The target was a MobA-like NTP transferase domain-containing protein from Chloroflexota, a relative of enzymes that transfer nucleotides.

Target sequence: MHCMILAGGTVGPDDPLYAYTQGRPKALIDMAGQTMLERVVAALQGSPHVEDIVVVGIPAETLADAGLSFARPIAALPDAGSMIANMLAGAAWLRHNRPGAEVILGCSADIPTITRQTVDEFVEACRPWDKGVYYNLVSRARLEARFPNSRRTYSRYRDVEAAGGDMVIARLDVLDNNRALIDSLTKARKQPWRIAALVGPRLLIKFLFHRVTITDIEHTAGRIIGAPVKVILDGPPELAMDADKPFQVDILRADIAHHHTTL

The binder was a nanobody, a single antibody domain that grips mainly through three loops, CDR1 to CDR3.

Starting nanobody: QVQLQESGGGLVQAGGSLRLSCAASRSLDGILGLNWYRQPPGMQRELVATIIIEGLILYADSVKGRFTISRDRARNTVYLQMNSLKPEDTGVYYCNALVFSPRSLQFQYYWGQGTQVTVSS

Backbone model:
């Protein structure tokens, strides 16, 4: 399946990560000798499940100026101004350049500890790839076993504490069929009743009482998007360790250096 | 991103009252839920009171009629008025915000650091 990497957004001078980025794209932060983007692309290109890759959010000339090295060519699209606009731009590029594509792999550029095995584990768990969306949750137990002292934030569900993973399998038509919904979710920041109308007040109350099950999530999300949704529990922990804060960059750098030494 | 800071905890005799305050680092507008949780000694954290969906208020059965949640939007502050306190109300009280993040398309909890409430018999 083809892959879309979302790498948009900028780190402003007031963000603690600015010391690491110096105004360059976040995906170009060094991770023990390679950029985050190079490590994510290497893991994806190492998988037999992954065909072509489009990176959305960094201009092609910016990647060329950075002198990045990839095993195979990648496509690059500039930042369209939001995550949703970048998803739509990537989807449009895939429809134009890969007209037979129906199911895609999507991920963020800030999960630099993923490997071929990480990608293969997730993709194989989603077989036979017949749902509209495959999302993953990583349990606290699995994530803390892999990344001790991660300081990751978890959501409490009825039977598990878990964090969301940054890799998905989705049908391209789900994105197109839900463009208005995705726009509405972006606007919901100031109008929280929109979220309550979508998910229903019963689910929000269950969430506050820690009574939401994985099945509740699948059924509610499936109703909202108009396609079957599957949640993979318990996904690879590397999918849930992103580099959003300085201490996370330090943890991830140390982990990558340790694995490089012990190979 | 929401930072929350609780205050107003302390030691009080049974039957007494306390008012907890929670200062938020941003406007309360657009927050899906403004919540108080508590963690009794040796027990798991439990929901005490919530303001959800722009004004739906719910209480745990154990505090109904004794506790009142409120907010001051001008001061970005959430309150918990606790009356007729019982020793069973002893614990660490946490302020919590439930936010929908349109950037990550996820529901997220933000927690305060907690304030100790001790009710003596």

Residues are numbered sequentially along each chain, so the nanobody numbers do not follow an antibody scheme. Every gain, loss and null result described here, like every structure, was computed, not measured.

In the starting model, the nanobody lay across a largely greasy surface. From CDR1, L32 rested on the target's P192 and I195. From CDR2, T50 and I52 met the target's L208, I53 reached A196, P201 and L204, and L58 covered I205. The framework helped too: L47 touched the target's L208 and F209, while the Y37 side chain hydrogen-bonded to the backbone of L208. CDR3 supplied the rest, with F100 against the target's L185 and I195, L98 against F207, and F107 against I195, V199 and L204. Polar contacts were few, among them a hydrogen bond from the binder's Q106 to the target's Y135.

### Variant 1: G30->R, F100->E, Y109->F

This variant changed three binder residues. G30, in CDR1, only skimmed the target's R189, K190 and P192. F100 was buried against L185 and I195, and Y109 lay on F207 while its side chain hydrogen-bonded to that residue's backbone.

The combination was computed to be strongly unfavorable, and the parent sequence stayed as it was. None of the three new side chains could be placed reliably. A charged E100 facing greasy L185 and I195 may have contributed, but the swaps came together and the blame cannot be divided.

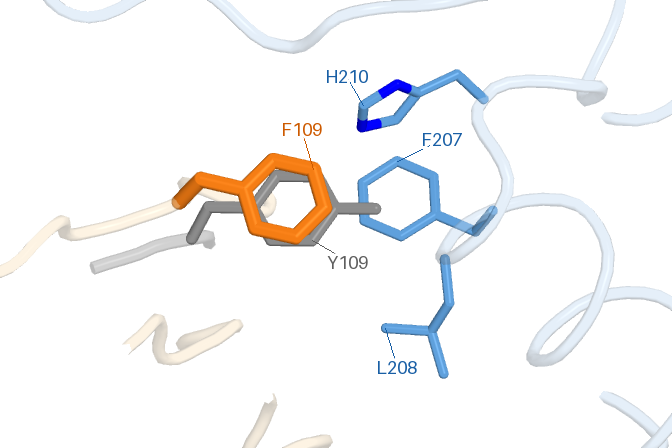
The Y109->F swap near the target's F207, L208 and H210, with the old side chain in gray, the new one in orange and target residues in blue. Here and below, any dashes link polar atoms that lie close in one sampled model; only those that persist from model to model count as bonds in the text.

### Variant 2: I31->E

I31, in the binder's CDR1, sat at the edge of the interface, with only a glancing approach to the target's P192.

The swap was computed to be neutral, so the parent sequence was kept. E31 approached P192 just as loosely. Elsewhere, the binder's I53 lost its contact with the target's L204, and L105 lost M83. A position with so little contact probably has little influence, even when a greasy side chain becomes a charged one.

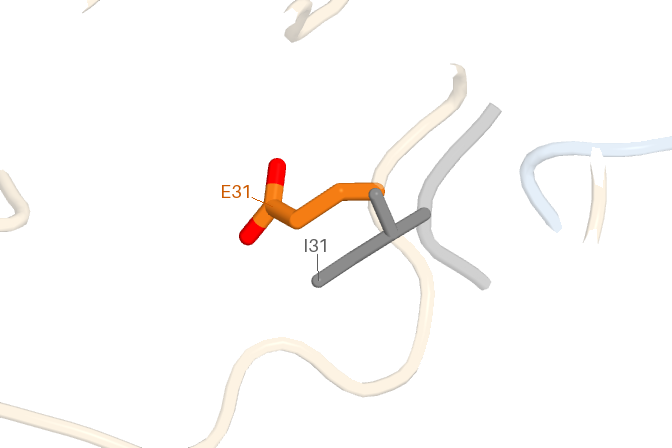
The I31->E swap, with no target residue close enough to be drawn.

### Variant 3: G30->M

Here G30 was changed alone. As glycine, it had no side chain and only grazed the target's R189, K190 and P192.

The modelled interaction got weaker, and the parent sequence again stood. M30 had no trustworthy placement, so the contacts do not explain the loss. One possibility is that the long side chain had no comfortable space where glycine had needed none.

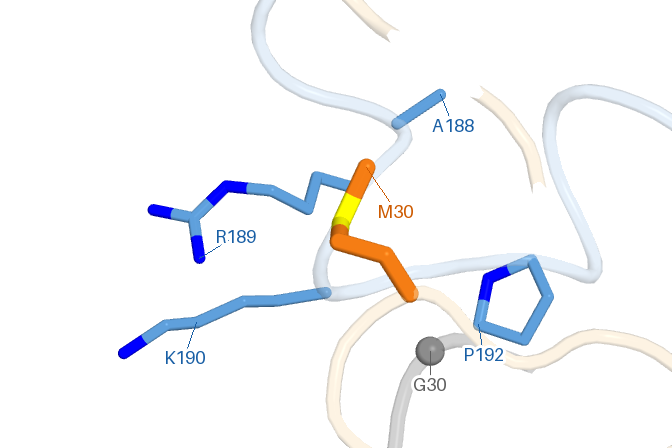
The G30->M swap laid onto the earlier design's pose, with the target's A188, R189, K190 and P192.

### Variant 4: S104->H, F107->L, Q108->V

These three swaps fell close together in CDR3. S104 and Q108 had no steady contact with the target, whereas F107 pressed on the target's I195, V199 and L204.

Together they were computed to be favorable, and all three were carried into a new parent sequence. H104 now made a backbone hydrogen bond to the target's Y135, and its side chain reached G164, D166 and D242. L107 rested on F207 and made a backbone hydrogen bond to S155, while V108 came near T153 and S155. The binder's unchanged R103 also formed salt bridges with the target's D110 and D242, and Q106 hydrogen-bonded to S155. The added polar and charged contacts probably helped, though no single swap can claim the gain.

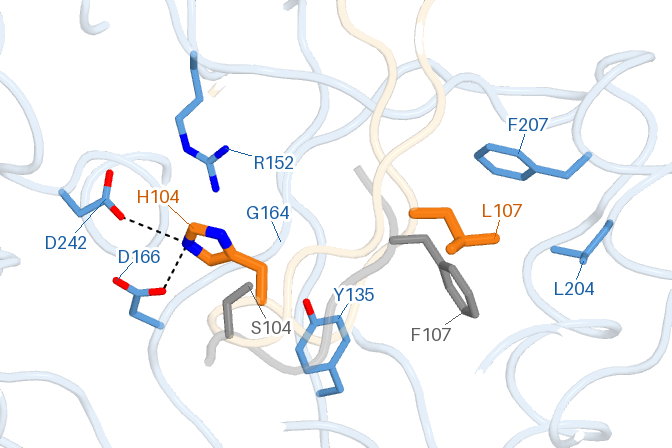
The F107->L and S104->H swaps, with the target's Y135, R152, G164, D166, L204, F207 and D242.

### Variant 5: L107->R

The new L107 was tested next. It lay against the target's F207, and its backbone hydrogen-bonded to S155.

Arginine here was computed to be highly unfavorable, so L107 remained in the parent sequence. R107 could not be placed with confidence. The likely problem was a long, charged side chain in a spot where leucine had met a greasy surface.

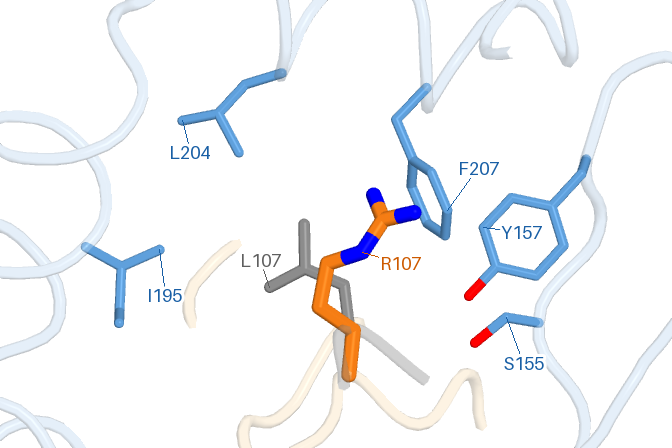
The L107->R swap laid onto the earlier design's pose, with the target's S155, Y157, I195, L204 and F207.

### Variant 6: T50->H

T50, in CDR2, was a small side chain resting on the target's L208.

The modelled interaction got much weaker, and the parent sequence kept its threonine. H50 had no dependable position. Histidine is considerably larger than threonine, so crowding against L208 is a reasonable suspicion.

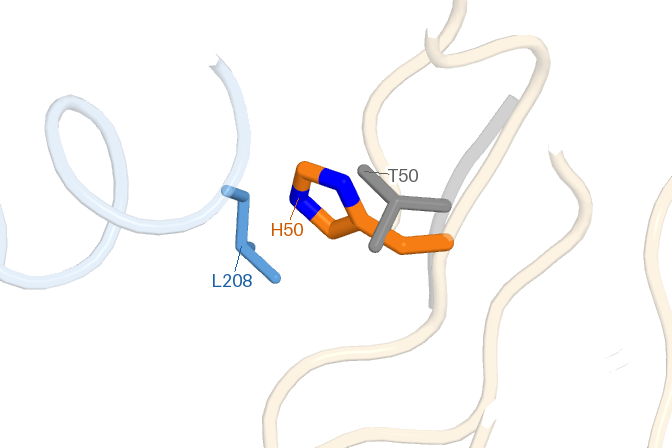
The T50->H swap beside the target's L208.

### Variant 7: L107->I

Position 107 was changed again, this time to a side chain of the same size and greasiness. L107 still touched the target's F207 and made its backbone hydrogen bond to S155.

The result was neutral, and the parent sequence did not change. I107 preserved both contacts, and the binder's nearby I53 gained one with the target's W193. Two such similar side chains would be expected to behave alike.

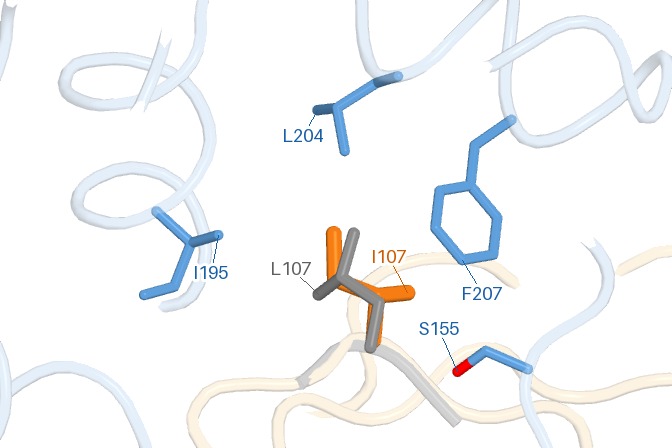
The L107->I swap, with the target's S155, I195, L204 and F207.

### Variant 8: L107->Y

This swap put a large aromatic ring in place of L107, with the same starting contacts to the target's F207 and S155.

It was computed to be very unfavorable, and leucine stayed in the parent sequence. Yet Y107 kept the backbone hydrogen bond to S155 and touched I195, L204 and F207, while the binder's Q106 gained a hydrogen bond to Y135. The contact list therefore does not explain the loss. Strain from fitting the bulkier ring is possible, but unproven.

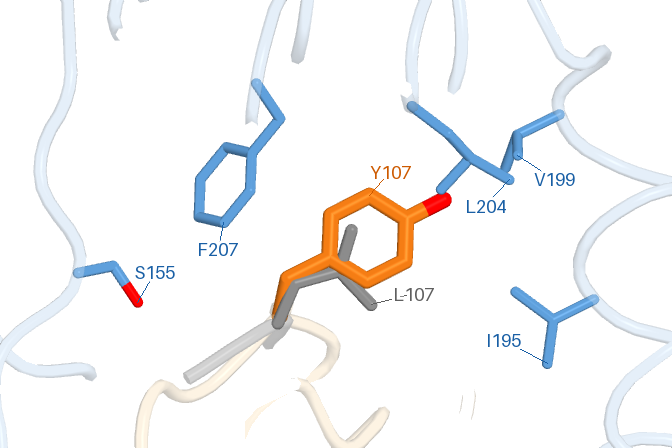
The L107->Y swap, with the target's S155, I195, V199, L204 and F207.

### Variant 9: N35->K, I53->D, L107->Y

The same tyrosine swap was now combined with two others. N35, in CDR1, just brushed the target's L208. I53, in CDR2, packed against A196 and L204, and L107 held its contacts with F207 and S155.

The modelled interaction got far weaker, leaving the parent sequence in place. None of the three new residues had a reliable position. L107->Y had already been costly alone, so the separate effects of K35 and D53 cannot be read from this result, although a charged D53 would be expected to suit greasy A196 and L204 poorly.

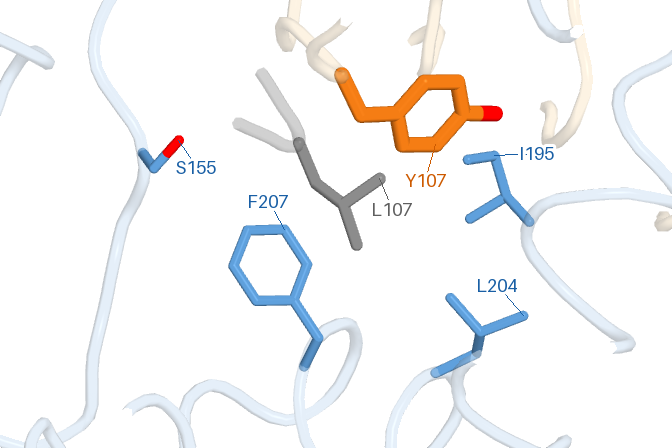
The L107->Y swap laid onto the earlier design's pose, with the target's S155, I195, L204 and F207.

### Variant 10: R103->K

R103, in CDR3, formed salt bridges with four acidic target residues, D110, D166, D242 and D244, and also packed on D242. The target's positively charged K26 lay nearby.

The swap was computed to be favorable, and K103 entered the parent sequence. Lysine kept all four salt bridges and remained close to K26, but lost the packing on D242. Retaining the positive charge explains why the site still worked; the contacts do not show why lysine did better.

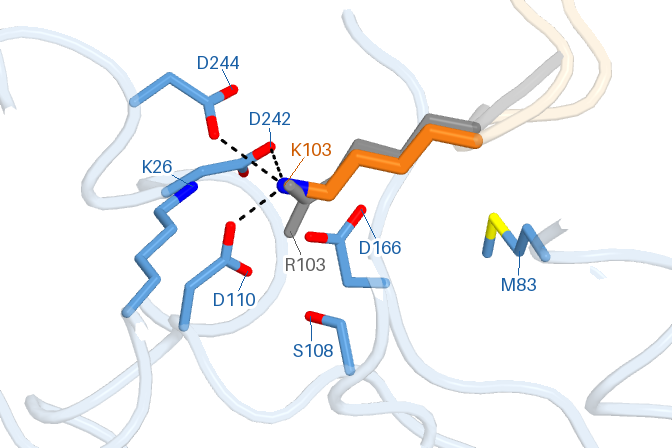
The R103->K swap, with the target's K26, M83, S108, D110, D166, D242 and D244.

### Variant 11: Y109->Q

Y109 packed against the target's R156, F207 and H210, and its side chain hydrogen-bonded to the backbone of F207.

The modelled interaction got much stronger, so Q109 joined the parent sequence. Glutamine still touched F207 and now hydrogen-bonded to H210. Around it, the binder's L98 gained L208, L107 gained L204 and W111 gained H210, while L32 and I53 each lost L204. The smaller, polar side chain may have let the neighboring residues settle more closely.

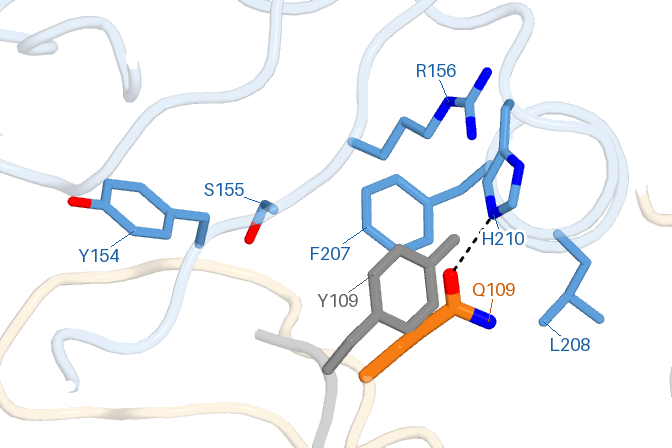
The Y109->Q swap, with the target's Y154, S155, R156, F207, L208 and H210.

### Variant 12: I52->L

I52, in CDR2, packed on the target's L208.

Exchanging it for leucine was computed to be neutral, and the parent sequence kept isoleucine. L52 sat loosely near L204, I205 and L208. The binder's E54 gained a contact with A196 as I53 lost its own. Similar size and greasiness probably account for the small effect.

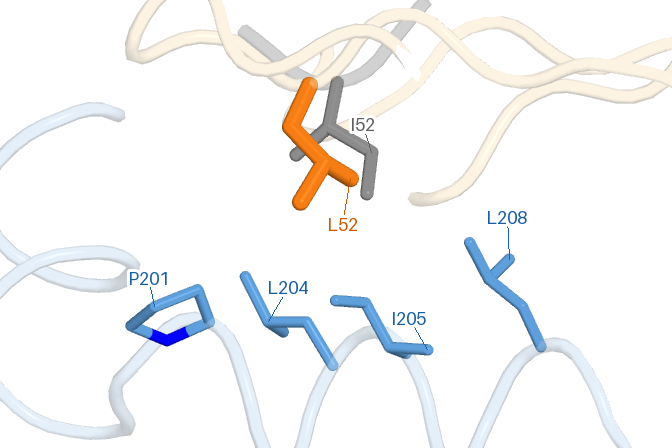
The I52->L swap, with the target's P201, L204, I205 and L208.

### Variant 13: L56->T, P102->L, L105->F

L56, in CDR2, had no steady target contact. In CDR3, P102 only skimmed the target's M83, and L105 was similarly marginal beside Y135.

The trio made no clear computed difference, and the parent sequence was retained. L102 now packed on M83 and I84, but the binder's F100 lost L185. T56 still had no steady contact, and F105 stayed marginal. The new greasy contacts may have been offset by the lost one, though the bundle hides any individual effects.

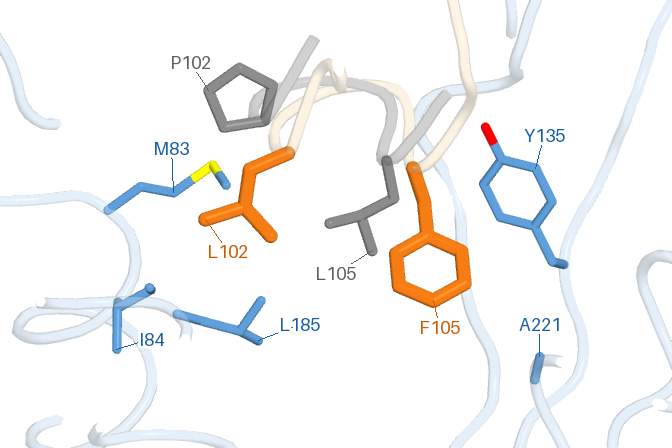
The P102->L and L105->F swaps, with the target's M83, I84, Y135, L185 and A221.

### Variant 14: I31->L

The edge position 31 was revisited, with I31 still only near the target's P192.

The outcome was again neutral, and the parent sequence kept I31. L31 approached P192 no more closely, consistent with a position that matters little.

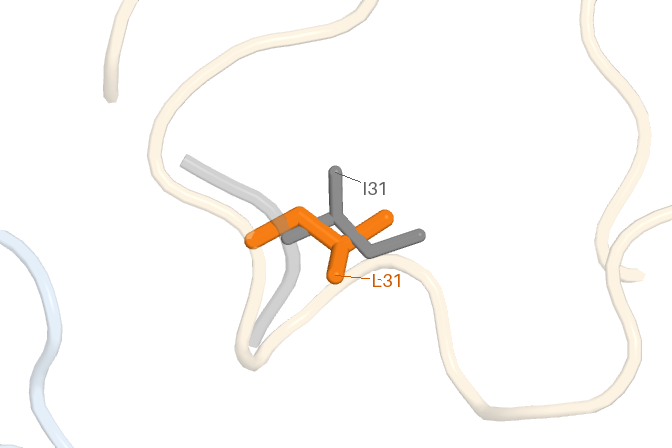
The I31->L swap, with no target residue close enough to be drawn.

### The final design and what this target wants

The best design was the parent sequence left by Y109->Q. It combined K103, H104, L107, V108 and Q109, and was predicted to bind far better than the starting nanobody.

Final nanobody: QVQLQESGGGLVQAGGSLRLSCAASRSLDGILGLNWYRQPPGMQRELVATIIIEGLILYADSVKGRFTISRDRARNTVYLQMNSLKPEDTGVYYCNALVFSPKHLQLVQYWGQGTQVTVSS

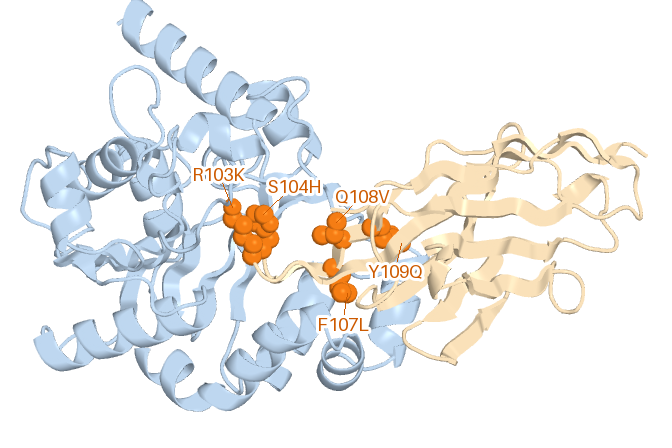
The whole final complex, with the target in pale blue, the binder in pale orange and the side chains that differ from the start as orange spheres.

The predictions favor a greasy base with a polar, positively charged CDR3 edge. Binder residues L32, L47, I52, L58, L98 and F100 cover the target's greasy surface, including I195, F207 and L208. Position 52 accepts isoleucine or leucine, while position 50 favors small threonine over histidine.

At 103, a positive charge suits the target's cluster of D110, D166, D242 and D244, with lysine predicted to beat arginine. H104 and Q106 add hydrogen bonds nearby, although the benefit of H104 was never isolated. Position 107 favors leucine or isoleucine; arginine and tyrosine were both predicted to be costly. At 109, glutamine is favored over tyrosine.

Glycine is the safer choice at 30, since methionine was predicted to weaken binding and arginine was tried only in a failed bundle. Position 31 tolerates change but offers little to gain. Above all, avoid placing charge or extra bulk against the greasy surface without checking the fit, and do not judge a swap by its number of contacts alone: Y107 touched more of the target than L107 and still fared far worse.